Mutating a minibinder against a Campylobacter ABM domain protein

The surface this binder covers is a mostly helical patch on an ABM domain-containing protein from an unclassified Campylobacter, where exposed hydrophobic side chains lie among charged ones. The binder is a helical miniprotein of 73 residues. All structures and all effects on binding described here are computed, and none has been measured.

Target sequence: MNEQISIVVITKPVNSDIKVVKEVIEKAVNSAFNEAGTLMYEWSINGDELHVIERYKDKEAVLAHIKNLASLVEELPKLGVTSKFYIYGEVGDEVKKLLEPRGAVFMSKIGGFIK

Starting binder sequence: SASTLTPEQVAELKELLENKFLSDGGYDLQDLFEIIKKFAKSKADVREVAAADDLLPDEFYEKLAKRVFPNEN

Predicted structure:
């Protein structure tokens, strides 16, 4: 049974110096690394488009990440505006009610596997 | 000192802060400050909202309270 959740966030930087962006990313990565249920947390950039690819043990780990990320309330605005926000897997009603009104797109699995 | 917020004001501040923080268009830190100042007049008021919020952690609220009310304990 695969309970894992994947999330893709696509963000455009808002007039951010790349040095500032990298400093905030370092803080976010260090914070996520200490989250027991966060299995993958990778930031990538191509020009002015910034992506985060994330994987969580289960839906409880997603909530724990959101709560932990909120501690970076002062740093996060320096990264930019989230453009697209895709969620893969069964996050449950609590996460869905929280994120759906705020633009999350919940993808239905039609094939594939995670080892 | 004790909070002076009504339960309705606590609920409204909590909802406004959650909505802004999780907004798909992002947020400016100043917008969070202005939301807090809508009803809160002290760090005690902000802590009352924090106590009612199961989603946003105490550290979120303490950081904002420090910025909005920098001369309080």
């Amino acid at each position: 049974m695969n309970e894992q959740i994947s999330i893709v966030v696509i963000t455009k930087p808002v007039n951010s110096d790349i040095k500032v962006v990298k400093e905030v990313i370092e803080k976010a990565v260090n914070s996520a690394f200490n989250e027991a249920g966060t299995l993958m947390y990778e930031w990538s950039i191509n020009g002015d488009e910034l992506h985060v690819i994330e994987r969580y043990k289960d839906k409880e780990a997603v909530l724990a990440h959101i709560k932990n990320l909120a501690s970076l309330v002062e740093e996060l605005p320096k990264l930019g505006v989230t453009s697209k926000f895709y969620i893969y897997g069964e996050v449950g009603d609590e996460v869905k009610k929280l994120l759906e009104p705020r633009g999350a797109v919940f993808m239905s699995k039609i094939g594939g596997f995670i080892k | 000192s004790a909070s002076t917020l009504t339960p309705e004001q606590v609920a409204e501040l909590k909802e406004l802060l959650e909505n802004k923080f999780l907004s798909d268009g992002g947020y400016d830190l100043q917008d969070l400050f202005e939301i807090i100042k809508k009803f809160a007049k002290s760090k005690a008021d902000v802590r009352e909202v924090a106590a009612a919020d199961d989603l946003l952690p105490d550290e979120f609220y303490e950081k904002l309270a420090k910025r909005v009310f920098p001369n309080e304990n």

In the starting model, the target's Ala70 and Val73 lie under a group of binder side chains that includes Phe21, Tyr27, Leu29, Phe60 and Leu64. To one side, the binder's Leu22 and Leu55 meet target Leu98, while its Asn19 and Asp24 touch target Arg102. Along the binder's fourth helix, Glu59 hydrogen bonds to target Ser71, and Arg67 forms a salt bridge with target Glu74. Each design is made from the running best and compared with it, beginning with this starting binder.

The first design carries Q30E, and the modelled interface deteriorates sharply. Gln30, in the binder's second helix, has no stable contact with the target, yet with glutamate there the binder can no longer be placed reliably. No lost contact at this position explains the result. One possibility is that the added negative charge is unwelcome near the target's acidic Glu74 and Glu75.

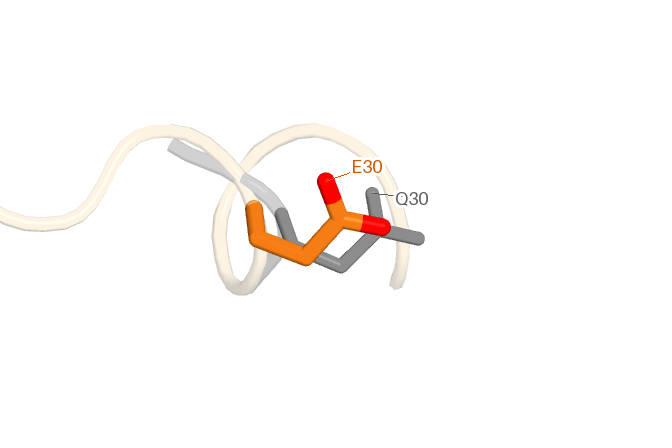
Q30E laid onto the earlier design's pose, with the old side chain gray and the new one orange; target residues, blue in close-ups, are here too distant to be drawn. Throughout, dashed lines are the polar contacts of just the one model drawn; only those that persist from model to model count as bonds in the text.

With L55V+K63D, the modelled interface also deteriorates greatly. The binder's loop residue Leu55 rests against target Lys67 and Leu98, while its Lys63 lies along target Val73 and Glu74 and hydrogen bonds to the backbone of Ser71. The mutant has no dependable binding geometry. Valine has less reach than leucine, and aspartate would put a negative charge beside target Glu74, so either mutation or both could be responsible.

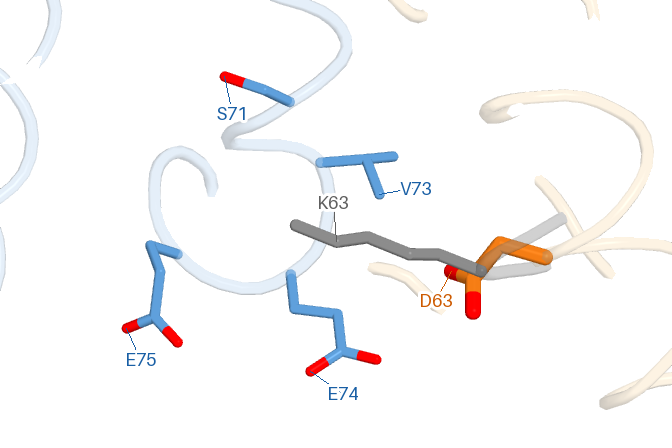
K63D, shown with target Ser71, Val73, Glu74 and Glu75.

Y27V makes the modelled interface deteriorate. From the loop after the binder's first helix, Tyr27 lies against target Val73 and Pro77 and hydrogen bonds to the Val73 backbone. Valine keeps only the contact with Pro77, and elsewhere binder Leu55 loses touch with target Lys67. A short hydrophobic side chain apparently cannot replace a ring that both covers the surface and carries a hydroxyl to the backbone.

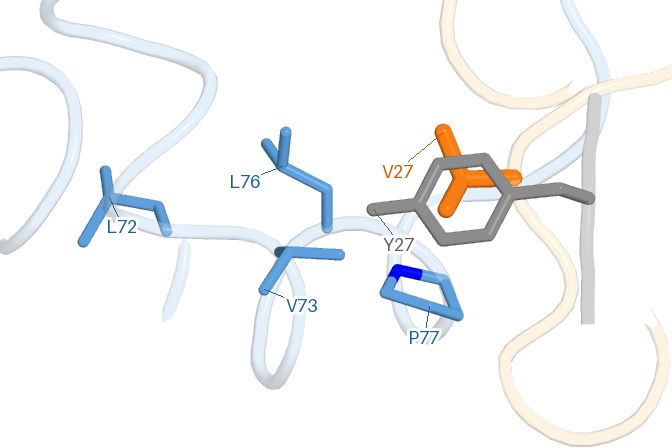
Y27V beside target Leu72, Val73, Leu76 and Pro77.

At the same position comes Y27Q, and the modelled interface again deteriorates. Glutamine gives up the tyrosine's contacts and touches target Val81 instead. Binder Lys63 gains a salt bridge to target Glu75, but the binder's Asn19, Leu22 and Asp24 all lose contact with target Arg102. Together with the valine result, this suggests that neither hydrophobicity nor a hydrogen bonding group alone reproduces the fit of tyrosine.

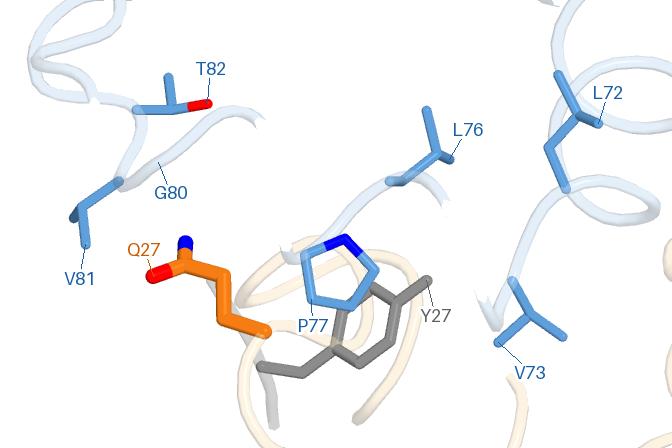
Y27Q with nearby target residues, including Val73, Pro77 and Val81.

The next design is L22F, and the modelled interface improves. Leu22, in the binder's first helix, contacts target Leu98 and Arg102. Phenylalanine keeps both and also reaches target Ile66. The larger ring probably fills hydrophobic space that leucine leaves open, extending an existing patch of contact. This design becomes the running best, and L22F is carried forward.

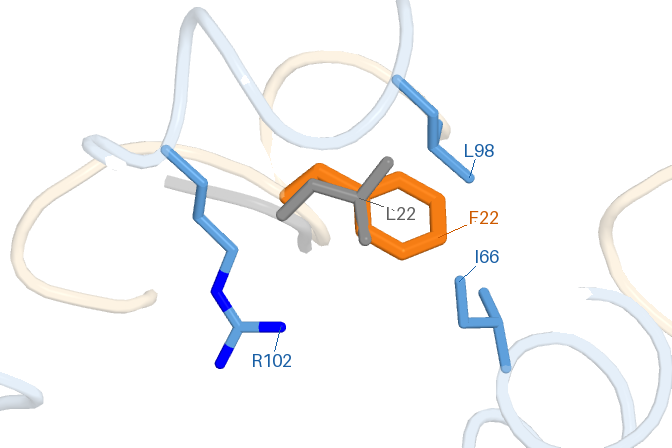
L22F among target Ile66, Leu98 and Arg102.

When L29Y is added, the modelled interface deteriorates severely. In the running best, Leu29 of the binder's second helix sits against target Glu74, a reminder that charged side chains have carbon stems that a leucine can cover. With tyrosine, no convincing arrangement of the complex emerges. The long, rigid ring may not fit the space that leucine occupies.

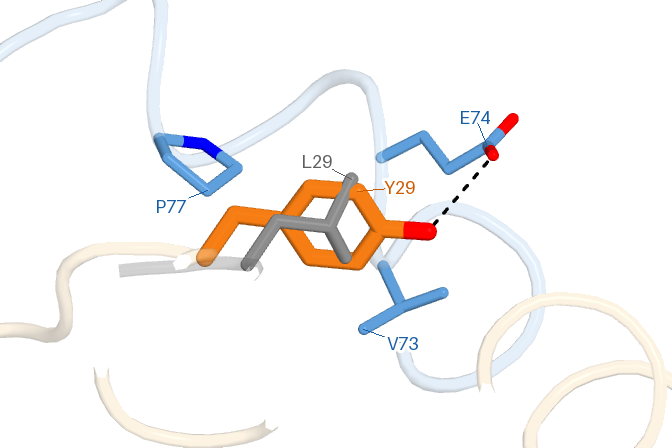
L29Y near target Val73, Glu74 and Pro77.

D24S brings a large deterioration in the modelled interface. The binder's loop residue Asp24 lies against target Arg102, and the serine mutant cannot be placed on the target with any certainty. Serine is smaller and uncharged, so lost contact surface, weaker interaction with the arginine or a changed loop shape could each contribute.

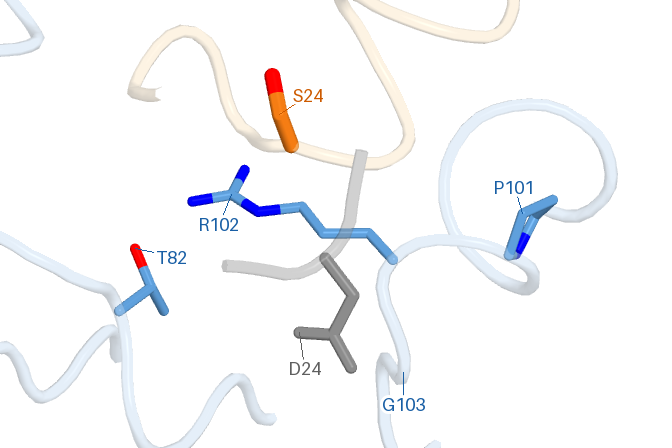
D24S with target Thr82, Pro101, Arg102 and Gly103.

D24M leaves the modelled interface essentially unchanged. Methionine keeps the contact with target Arg102 and adds one with target Phe85, without a net gain. A negative charge therefore seems dispensable here, and serine's trouble may lie in being too small to lie well along the arginine. The running best keeps Asp24.

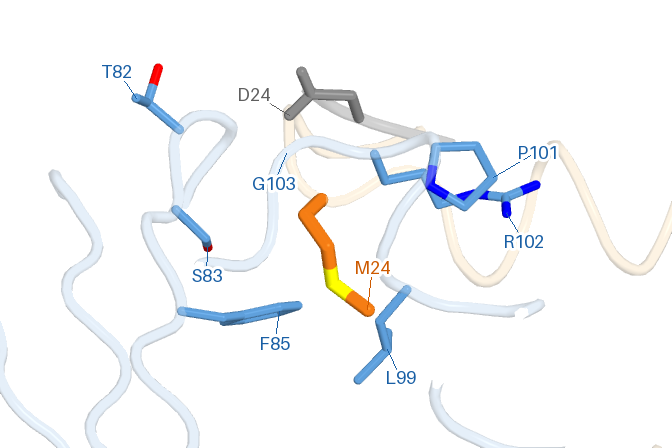
D24M with surrounding target residues, including Phe85, Pro101 and Arg102.

The design F60V+K63L changes the binder's fourth helix, and the modelled interface deteriorates steeply. Phe60 covers target Ala70 and Val73. In the running best, binder Lys63 has a salt bridge to target Glu75 as well as its contacts with Ser71, Val73 and Glu74. The mutant has no reliable placement. Valine would cover less hydrophobic surface, and the leucine side chain can form neither a hydrogen bond nor a salt bridge, but their effects cannot be separated.

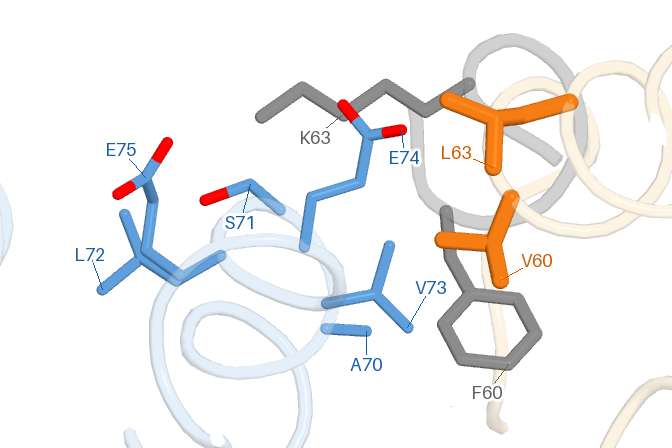
F60V+K63L facing the target stretch from Ala70 to Glu75.

With L32I, the modelled interface deteriorates. Leucine and isoleucine alike only graze target Val73 from the binder's second helix, but in the mutant, binder Lys63 loses its contact with that valine. Isoleucine branches closer to the backbone and may shift neighbouring side chains, so the effect is plausibly indirect.

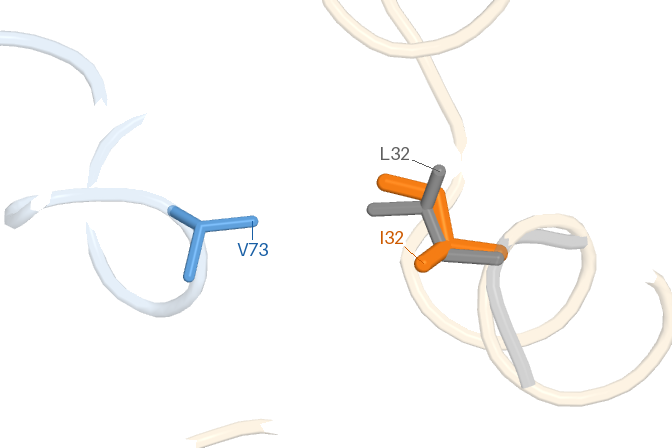
L32I and target Val73.

Near the binder's C terminus, N71G improves the modelled interface. Neither asparagine nor glycine at this loop position makes a lasting contact with the target, so the contacts offer no explanation. Glycine allows backbone angles that other residues disfavor, which might suit the end of the chain. The running best now carries L22F+N71G.

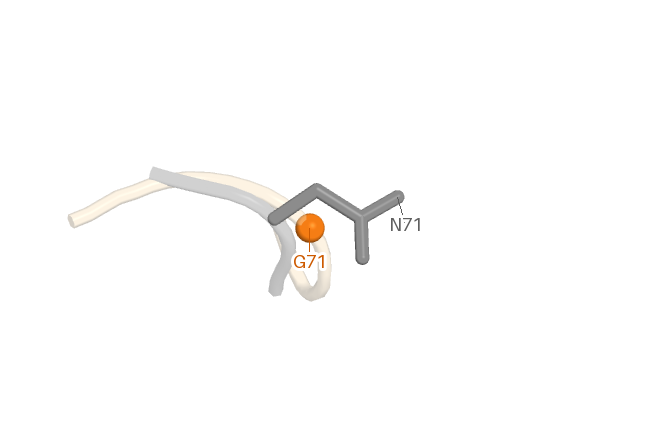
N71G, with no target residue near enough to be drawn.

On this background, L29S causes the modelled interface to deteriorate sharply. Binder Leu29 now touches both Val73 and Glu74 of the target, whereas the serine mutant has no well-defined position on it. A small polar side chain presumably leaves that surface uncovered.

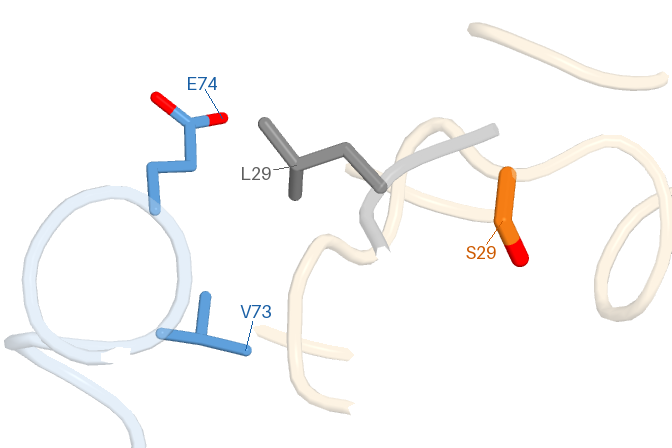
L29S next to target Val73 and Glu74.

L29G follows, and the modelled interface again deteriorates greatly. Glycine removes the side chain that meets target Val73 and Glu74, may also loosen the binder's helix, and yields no trustworthy complex. Since tyrosine, serine and glycine all fare badly, the position seems to need a nonpolar side chain of about leucine's size and shape.

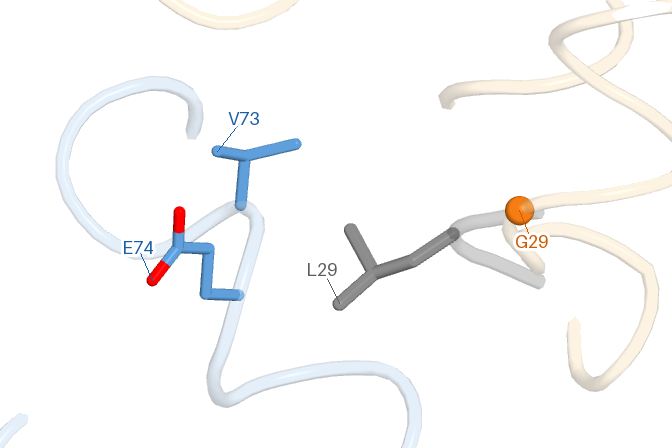
L29G next to target Val73 and Glu74.

With F60Y, the modelled interface deteriorates severely. Phe60, in the binder's fourth helix, rests on target Ala70 and Val73, and the tyrosine mutant finds no dependable position on the target. The two side chains differ only by a hydroxyl, which suggests that this nonpolar site has no room for the extra group or no hydrogen bonding partner for it.

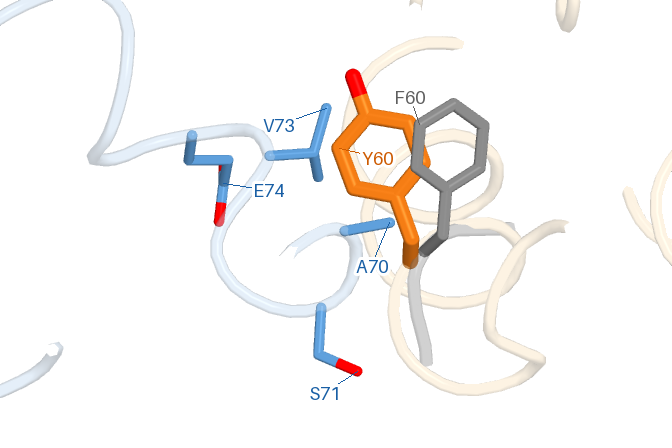
F60Y laid onto the earlier design's pose, with target Ala70, Ser71, Val73 and Glu74.

For N19D+F33L, the modelled interface improves. Binder Asn19, in the first helix, no longer has its starting hydrogen bond to target Arg102 in the running best, and aspartate makes no persistent contact either. Nor does position 33 in the second helix, before or after. Elsewhere, binder Arg67 gains packing against target Glu74, while binder Leu29 loses touch with target Val73. A small rearrangement within the binder or a longer-range charge effect is possible, but neither mutation can be credited alone. Both join the running best.

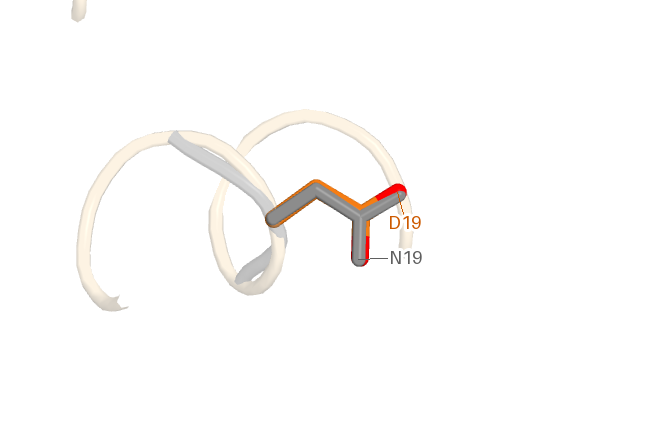
N19D, with no target residue close enough to be drawn.

The design D24S+Q30E makes the modelled interface deteriorate greatly. Serine at binder position 24 still touches target Arg102, as aspartate does, and position 30 has no lasting target contact in either form, so the contacts do not account for the loss. Each mutation also fares very badly alone on an earlier background, so both may contribute.

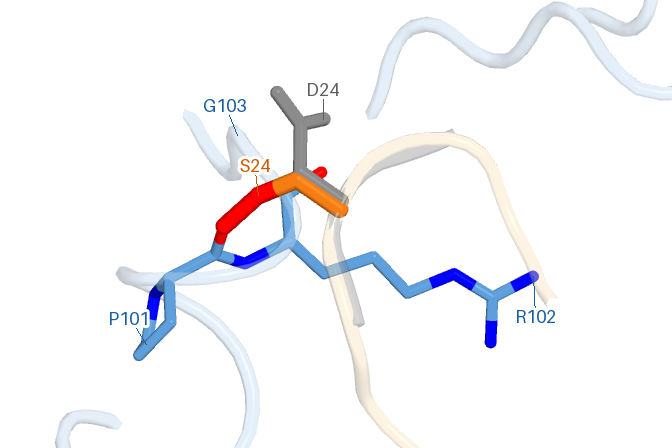
D24S with target Pro101, Arg102 and Gly103.

The best design overall carries N19D+L22F+F33L+N71G. Its modelled interface is greatly improved over that of the starting binder and is predicted with confidence.

Final binder sequence: SASTLTPEQVAELKELLEDKFFSDGGYDLQDLLEIIKKFAKSKADVREVAAADDLLPDEFYEKLAKRVFPGEN

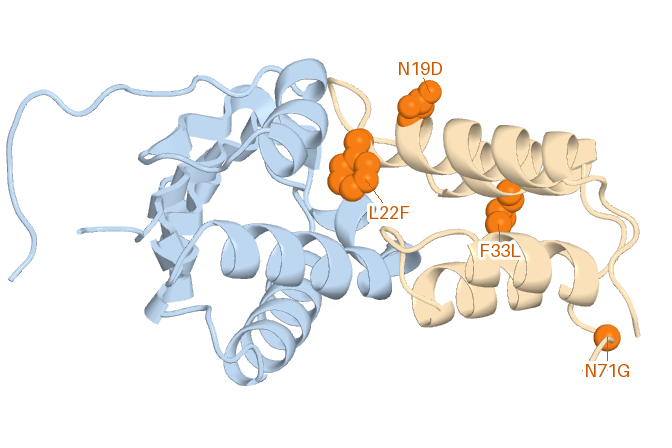
The whole final complex, with the target pale blue, the binder pale orange and the side chains that differ from the start as orange spheres.

The predictions favor a binder that covers the target's Ala70 and Val73 with closely fitting nonpolar side chains, here Phe21, Phe60 and Leu64. Beside them, binder position 27 does best with tyrosine, which lies on target Val73 and Pro77 and hydrogen bonds to the backbone, and position 29 does best with leucine. Phenylalanine is preferred to leucine at binder position 22, where it spans target Ile66 and Leu98, and binder Leu55 also meets Leu98. At the edges, the best model pairs the binder's positive Lys63 and Arg67 with target Glu75 and Glu74, while binder position 24 accepts aspartate or methionine against target Arg102.

The predictions disfavor serine at binder position 24, valine or glutamine at 27, tyrosine, serine or glycine at 29, and glutamate at 30. Even the conservative L32I and F60Y are costly, and both designs that replace Lys63 fare badly, though each carries a second mutation. Positions away from the interface also deserve attention, since the favored design includes N71G and the pair N19D+F33L, none of which makes a lasting contact with the target.